The target was the Apea-like HEPN domain-containing protein from unclassified Limnohabitans, possibly a single domain of it.

Target sequence: MTVKTQRARRVLNDARFALEKFKENPIDVDFRHLVVLCCVLIRTVGDALKKENEEDKINLKKQNDYYKKVISSDNLYTNFIKSSRDSIIHEYIARIEWESNTDLEKNHSMEYLMKEGIFKGNDFRELVGQSIEFWEKHLTLIENI

Starting minibinder sequence: SEAEKKVNQLKEAFMNGEGDKAYDLFLDLAQNNFQEFFEYLGSMSSEFLDALLLFLLARAYSDDDDDDDFNFDFDKFFKKR

The two are predicted to dock like this:
Amino acid sequence: MTVKTQRARRVLNDARFALEKFKENPIDVDFRHLVVLCCVLIRTVGDALKKENEEDKINLKKQNDYYKKVISSDNLYTNFIKSSRDSIIHEYIARIEWESNTDLEKNHSMEYLMKEGIFKGNDFRELVGQSIEFWEKHLTLIENI
Amino acid sequence: SEAEKKVNQLKEAFMNGEGDKAYDLFLDLAQNNFQEFFEYLGSMSSEFLDALLLFLLARAYSDDDDDDDFNFDFDKFFKKR
């Protein structure tokens, strides 16, 4: 009996899709909205994993144990995937104010650099890409235990 | 369409302050109807998207480790900042 990862992988595919739209400067949604959407999707992968296994006590225990011992101690998970909320909100508000005070098009690229924590100065889009690789790795490992 | 129906249910739950229901609908859309959901985002106003996406961000961070009673009150949250 193996931990099910199909729902989590669908959410991860959505994050990959949103990141690609983020790089393409899409005309249908604003750049700042893509930033938050990517963050929400990456954060949500773990919730999808939990919900898919919640009716199977053995799988739920395996998933929870792996999460506690491996995932929740990971630096990228702890300091970006799980806890970037305040930094993202601060940059989001600044972007709204900047857009209100300038003639630049709403799809104009905005650098989202982490302002605090151990990833300070890192590009948000690169961290999203690393988070996708993080989840791909751990979803593969967890389904083999 | 099924996706449009779920998007309307999500918007209704969000406007009614039904946070758990709204997040569960988002999770279902992300698992089953994401491309259609993404297209519907493009039809929403920027102000509504601002409120909706920040709400979903706040709910995503109220996880199973939660010592964090983050209550989503958009006006109150920004005033405290």

All structures and binding outcomes described here came from computational prediction, not from measurement.

The first mutant was A60→Y + F78→I. The binder's loop residue A60 rested against target R43, while F78 made no lasting contact. Relative to the starting design, which served as the baseline, predicted binding deteriorated sharply. The mutant could not be placed reliably on the target. Tyrosine may have been too bulky beside R43, although the swap at 78 could also have disturbed the binder's fold.

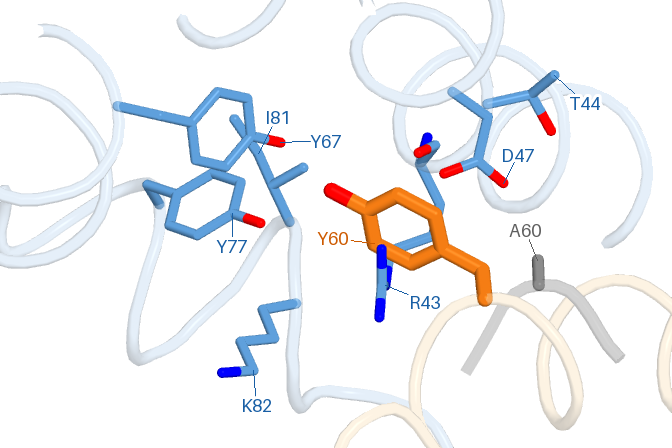
A60→Y is overlaid on the earlier pose near target R43, T44 and D47, with the old side chain gray, the new one orange and target residues blue. The close-ups each come from a single predicted structure, whose polar contacts are dashed; a bond that most other predictions lack is treated as absent in the text.

In Q31→W + Q35→D, the original glutamines lay against target R7 and F17, respectively. It seemed that the pair left predicted affinity lower. W31 spanned target R7 and R10, but D35 only grazed F17, and the binder's N32 lost its hydrogen bond to R10. Either a crowding tryptophan or a short, charged aspartate beside an aromatic ring could have been responsible.

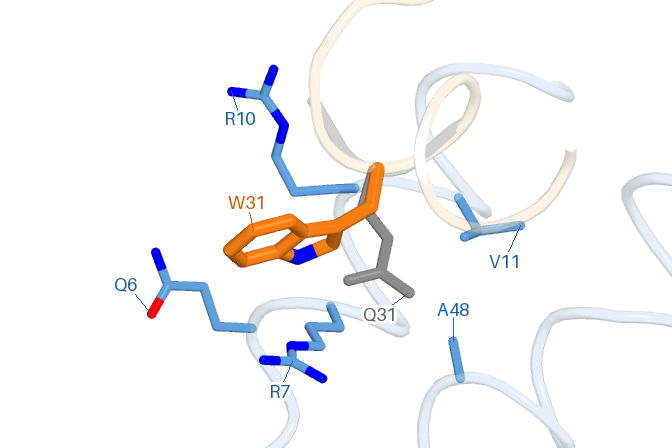
Q31→W is shown with target R7, R10 and V11.

L53→F enlarged a helix 4 leucine that sat on target H33 and V36. Set against the baseline, its modelled binding was far inferior. F53 kept both partners, but the binder lost contact between its L56 and target V40, and the hydrogen bond from its Y23 to T44. The rigid ring probably wedged the surfaces apart.

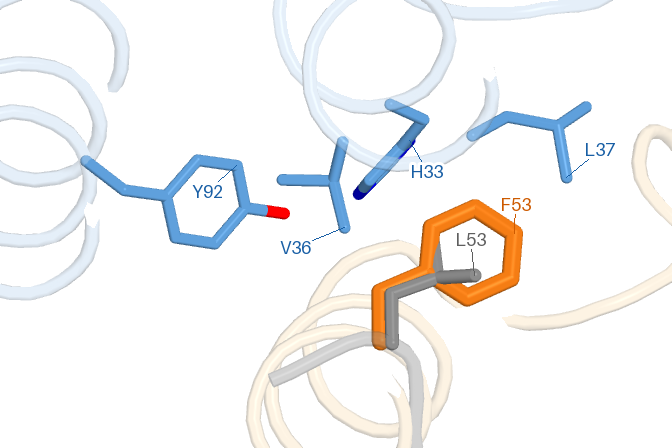
L53→F is shown with target H33, V36 and L37.

Next came F38→Y + D50→L. F38 lay among target F17, K21, L34 and L37, while D50 formed a salt bridge with R32, hydrogen-bonded to H33 and Y92, and touched I96. For predicted binding, the pair was beneficial, and it became the baseline. Y38 retained most of its partners, L50 rested on target Y92, and the binder's S46 gained a backbone hydrogen bond to H33. Sparing a carboxylate the cost of shedding water may have outweighed the lost polar bonds, but neither swap was tested alone.

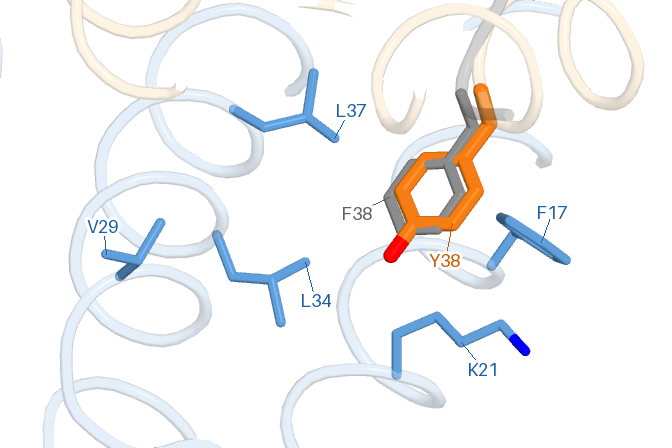
F38→Y is shown with target F17, K21, L34 and L37.

Q31→V shortened the side chain lying against target R7. Where this swap was made, computed affinity climbed, and V31 was carried forward. It still touched R7, with no new partner to explain the gain. A compact nonpolar group may have suited the hydrocarbon stem of arginine better than a flexible amide did.

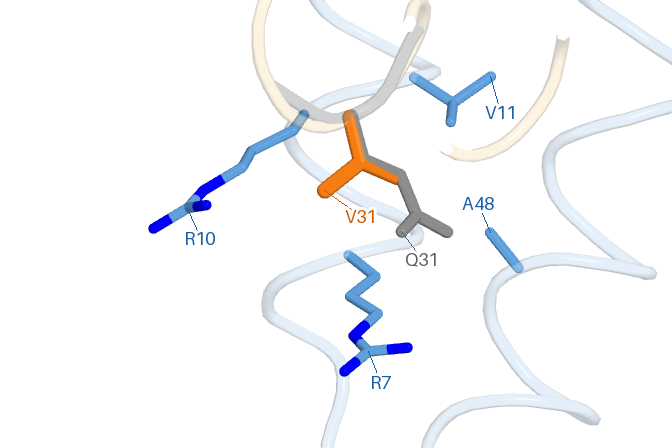
Q31→V is shown with target R7, R10 and V11.

D64→F replaced a loop aspartate that had no persistent partner in the baseline. Predicted binding held, and the swap was not retained. F64 reached target Q63, N64 and Y67, which suggested that extra contact at this edge was worth little.

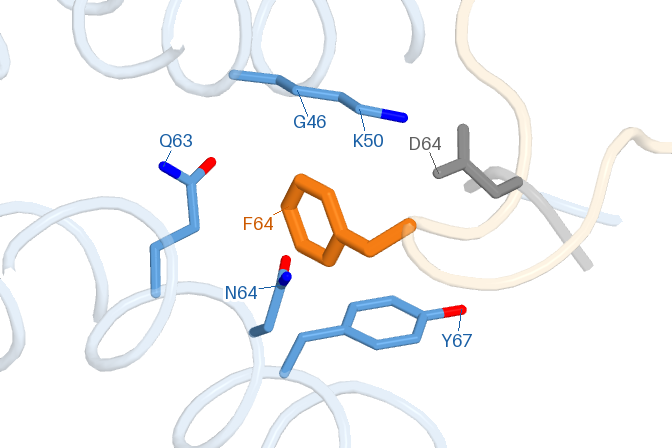
D64→F is shown near target Q63, N64 and Y67, with the old binder overlaid on the new pose.

L56→Q put an amide in place of a leucine resting on target V40. Relative to the baseline, modelled binding deteriorated greatly. Q56 hydrogen-bonded to target T44 and the backbone of V40, but the binder shifted, its L50 and L53 left H33, and its Y23 lost the bond to T44. The new bonds apparently could not replace a nonpolar fit against valine.

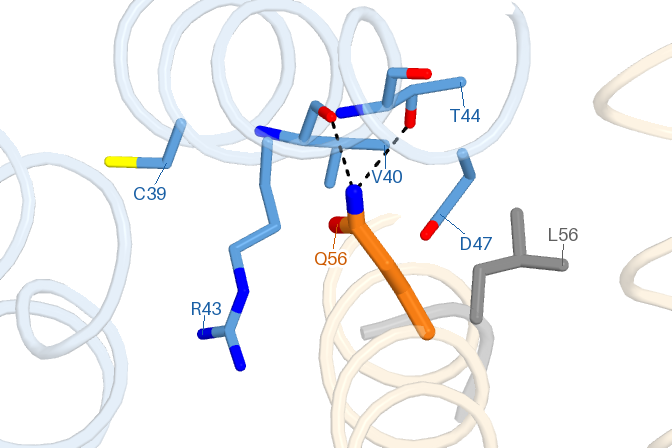
L56→Q is shown near target V40 and T44, with the old binder overlaid on the new pose.

In F26→H + L50→H, the phenylalanine had covered target V40 and T44, and the leucine now lay on H33. The two histidines appeared to leave predicted affinity lower. H26 hydrogen-bonded to T44 but gave up V40, H50 touched target H33 and W98, and the binder's D24 lost its salt bridge to K51. Uncovering V40 was a plausible cause, though the swaps were not separated.

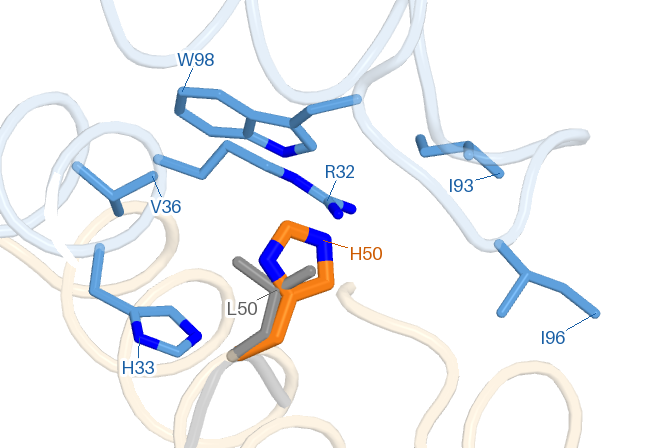
L50→H is shown with target H33 and W98.

Y38→W enlarged the ring lying among target F17, K21, L34 and L37. Compared with the baseline, its computed binding was indistinguishable, so tyrosine stayed. W38 kept these partners and added A18. The site seemed roomy enough for a larger aromatic without rewarding it.

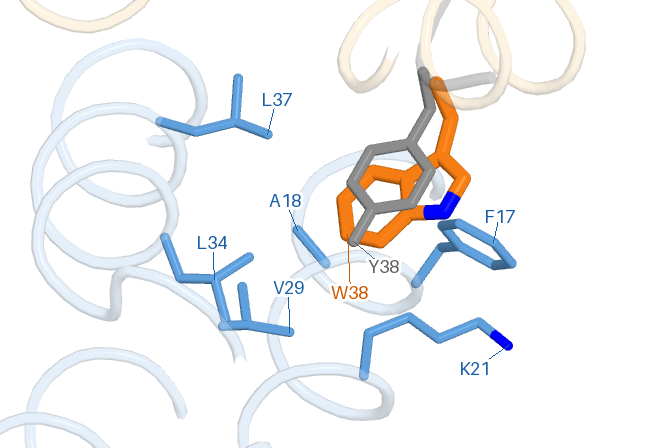
Y38→W is shown with target F17, A18, K21, L34 and L37.

L56→V + Y61→N altered the leucine on target V40 and a loop tyrosine leaning on R43 and R85. For predicted binding the pair was neutral, and it was set aside. V56 still met V40, consistent with a need for nonpolar character there. N61 hydrogen-bonded to target Y67 and Y77 and made a backbone bond with D47, perhaps offsetting the loss of the ring.

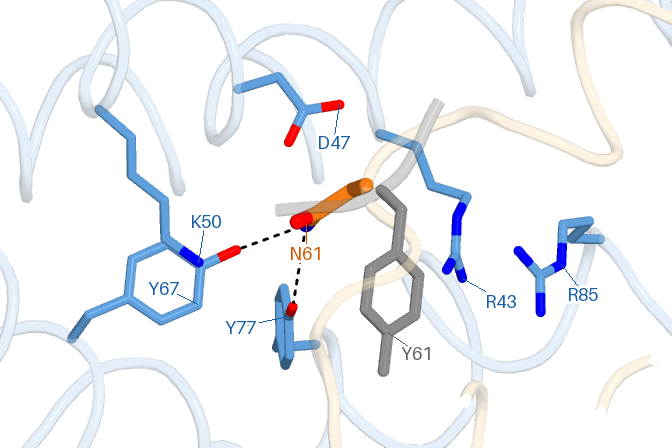
Y61→N is shown with target R43, D47, Y67 and Y77.

In L27→Y + F34→T, the leucine had lain against target A48 and K51, and the phenylalanine against D14, F17 and L41. With these swaps, computed affinity fell steeply, and no dependable binding arrangement emerged. Threonine may have left a hydrophobic hollow unfilled, or tyrosine may have overcrowded the surface at A48.

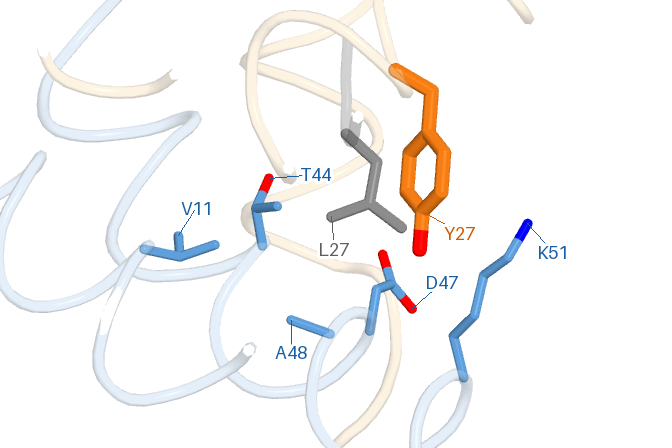
L27→Y is overlaid on the earlier pose near target A48 and K51.

S62→T added a methyl group to a loop serine that only brushed target R43. Modelled binding held steady, and the baseline stood. T62 skimmed R43 and R85, probably too lightly to matter.

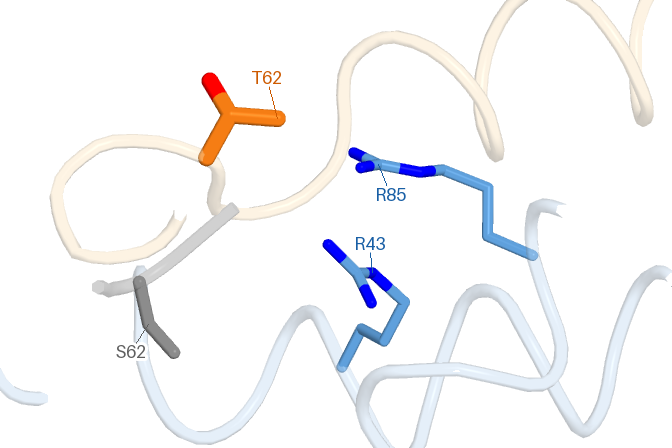
S62→T is shown near target R43 and R85, with the old binder overlaid on the new pose.

L57→Y + A60→G changed a leucine nestled among target V36, C39, V40, R85 and I89, and an alanine that met R43 through packing and a backbone hydrogen bond. Predicted binding persisted unchanged, and neither swap was kept. Y57 stayed on C39 and V40, reached I88 and hydrogen-bonded to R43 and S83, while G60 made only glancing contacts. Gains at one position may have balanced losses at the other.

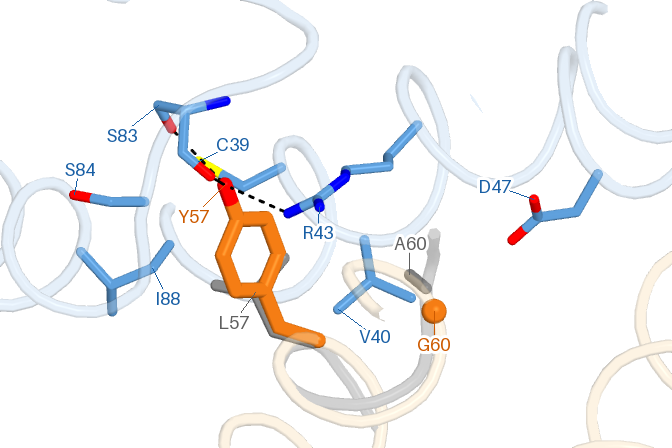
L57→Y + A60→G is shown with target C39, V40, R43, S83 and I88.

In D64→S + F70→L, the aspartate had no regular partner and the phenylalanine touched target R85 and D86. The pair seemed to leave computed affinity where it was, so it was not adopted. S64 remained unengaged and L70 kept R85, suggesting that this stretch of loop tolerated variation.

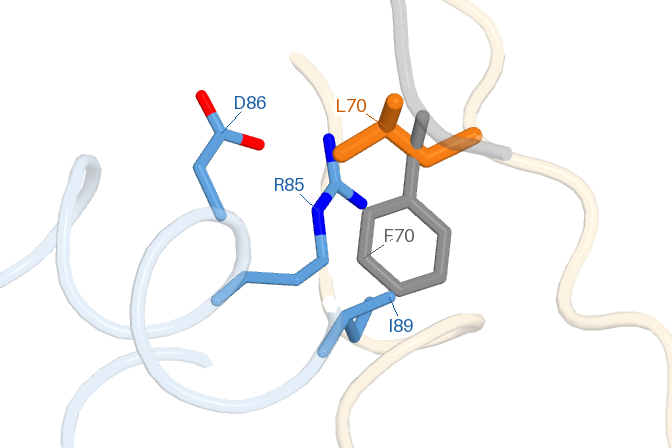
F70→L is shown with target R85, D86 and I89.

L54→H + Y61→D replaced a leucine on target V36 and the tyrosine beside R43 and R85. Set against the baseline, its predicted binding was superior, and both swaps were carried forward. H54 stayed on V36. D61 formed a salt bridge with target K50, hydrogen bonds with Y67 and Y77, and backbone bonds with D47 and K82. This network plausibly anchored the loop despite the nearby negative charge of D47, although H54 may have shared the credit.

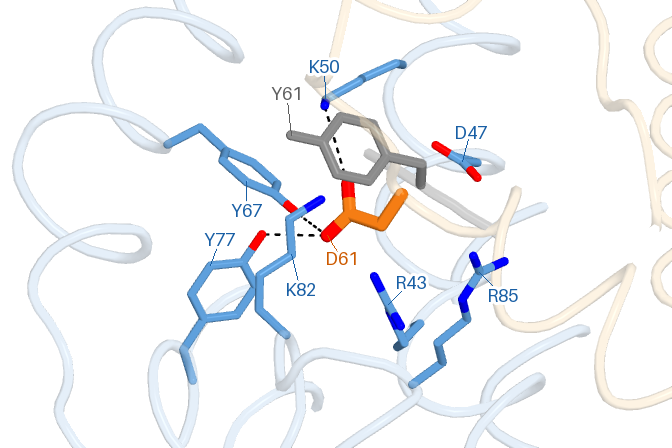
Y61→D is shown with target D47, K50, Y67, Y77 and K82.

S46→D + L49→I concerned two neighbors of target H33, the serine hydrogen-bonding to it and the leucine pressing against it. For modelled binding the pair was neutral, and the baseline remained. D46 kept the backbone bond and reached target V29, while I49 still touched H33, so the serine hydroxyl appeared dispensable.

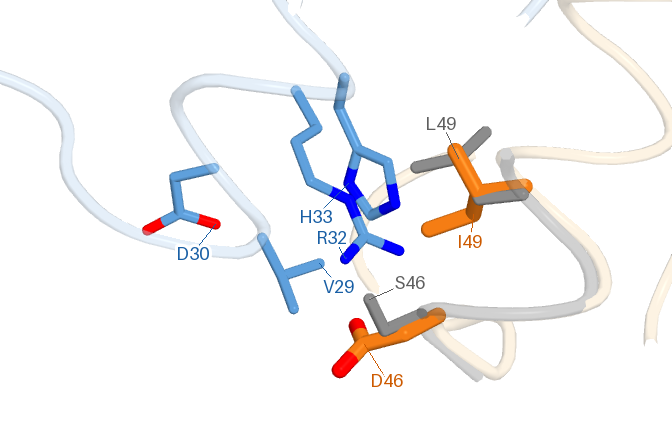
S46→D + L49→I is shown with target V29 and H33.

In F26→L + L53→F, F26 had covered target V40 and T44, and L53 had sat among H33, V36 and L37. Where both swaps were made, predicted affinity dropped heavily. L26 kept only V40, F53 moved from H33 toward V40, and the displaced binder lost the hydrogen bonds from its Y23 to T44 and its S46 to H33. As L53→F alone had been similarly damaging, it was the likelier cause.

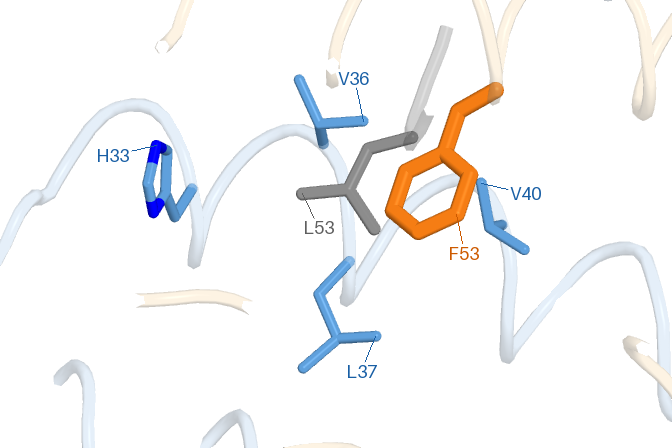
L53→F is shown with target H33, V36, L37 and V40.

D61→N removed the charge from the residue linked to target R43, D47, K50, Y67, Y77 and K82. Computed binding held, and aspartate was retained. N61 preserved only the hydrogen bond to Y77 and the backbone bond to D47. The salt bridge thus seemed inessential, perhaps because losing it also relieved repulsion from D47.

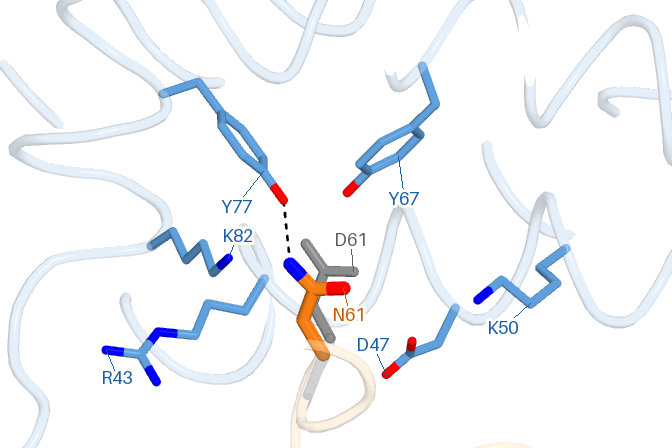
D61→N is shown with target D47, K50, Y67 and Y77.

L50→Q made the side chain on target H33 polar. Relative to the baseline, predicted binding persisted unchanged, and leucine stayed. Q50 scarcely reached H33, implying that hydrophobic contact from this position contributed little.

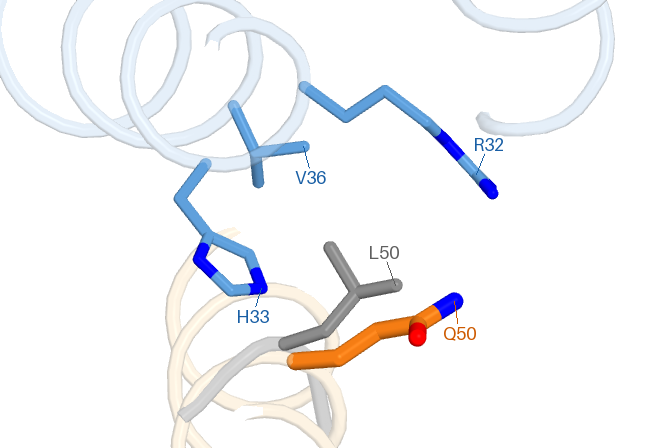
L50→Q is shown with target R32, H33 and V36.

The best design therefore carried Q31→V + F38→Y + D50→L + L54→H + Y61→D. It was predicted to bind far better than the starting design, with a confidently modelled interface.

Final sequence: SEAEKKVNQLKEAFMNGEGDKAYDLFLDLAVNNFQEFYEYLGSMSSEFLLALLHFLLARADSDDDDDDDFNFDFDKFFKKR

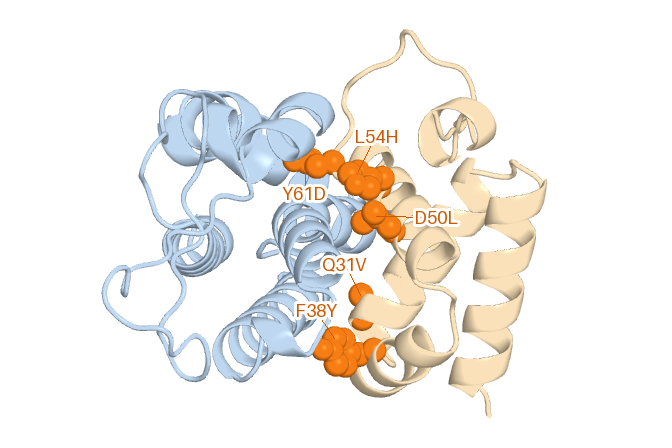
The final complex is shown with the target pale blue, the binder pale orange and the side chains that differ from the start as orange spheres.

Overall, the predictions favored a closely fitted nonpolar core along the target's H33, V36, L37 and V40. This called for leucine at binder position 53, leucine or valine at 56, and a large hydrophobic residue at 57, with F26 also covering V40. Beside that core, the binder's Y23 hydrogen-bonded to target T44, a bond lost in every strongly disfavored mutant that could still be placed. Binder F34 and an aromatic residue at 38 covered the patch around target F17, L27 lay against A48, and a compact valine at 31 suited R7.

In the binder's loop, the predictions favored a small residue at 60 and a short hydrogen-bonding one at 61, either aspartate or asparagine, facing target Y77. Position 50 accepted leucine or glutamine, while 62, 64 and 70 were tolerant but offered no gain. The clearest things to avoid were phenylalanine at 53 and polar glutamine at 56. Tyrosine at 27 or 60, threonine at 34, histidine at 26, tryptophan at 31 and aspartate at 35 were also suspect, although each was tested only alongside another swap.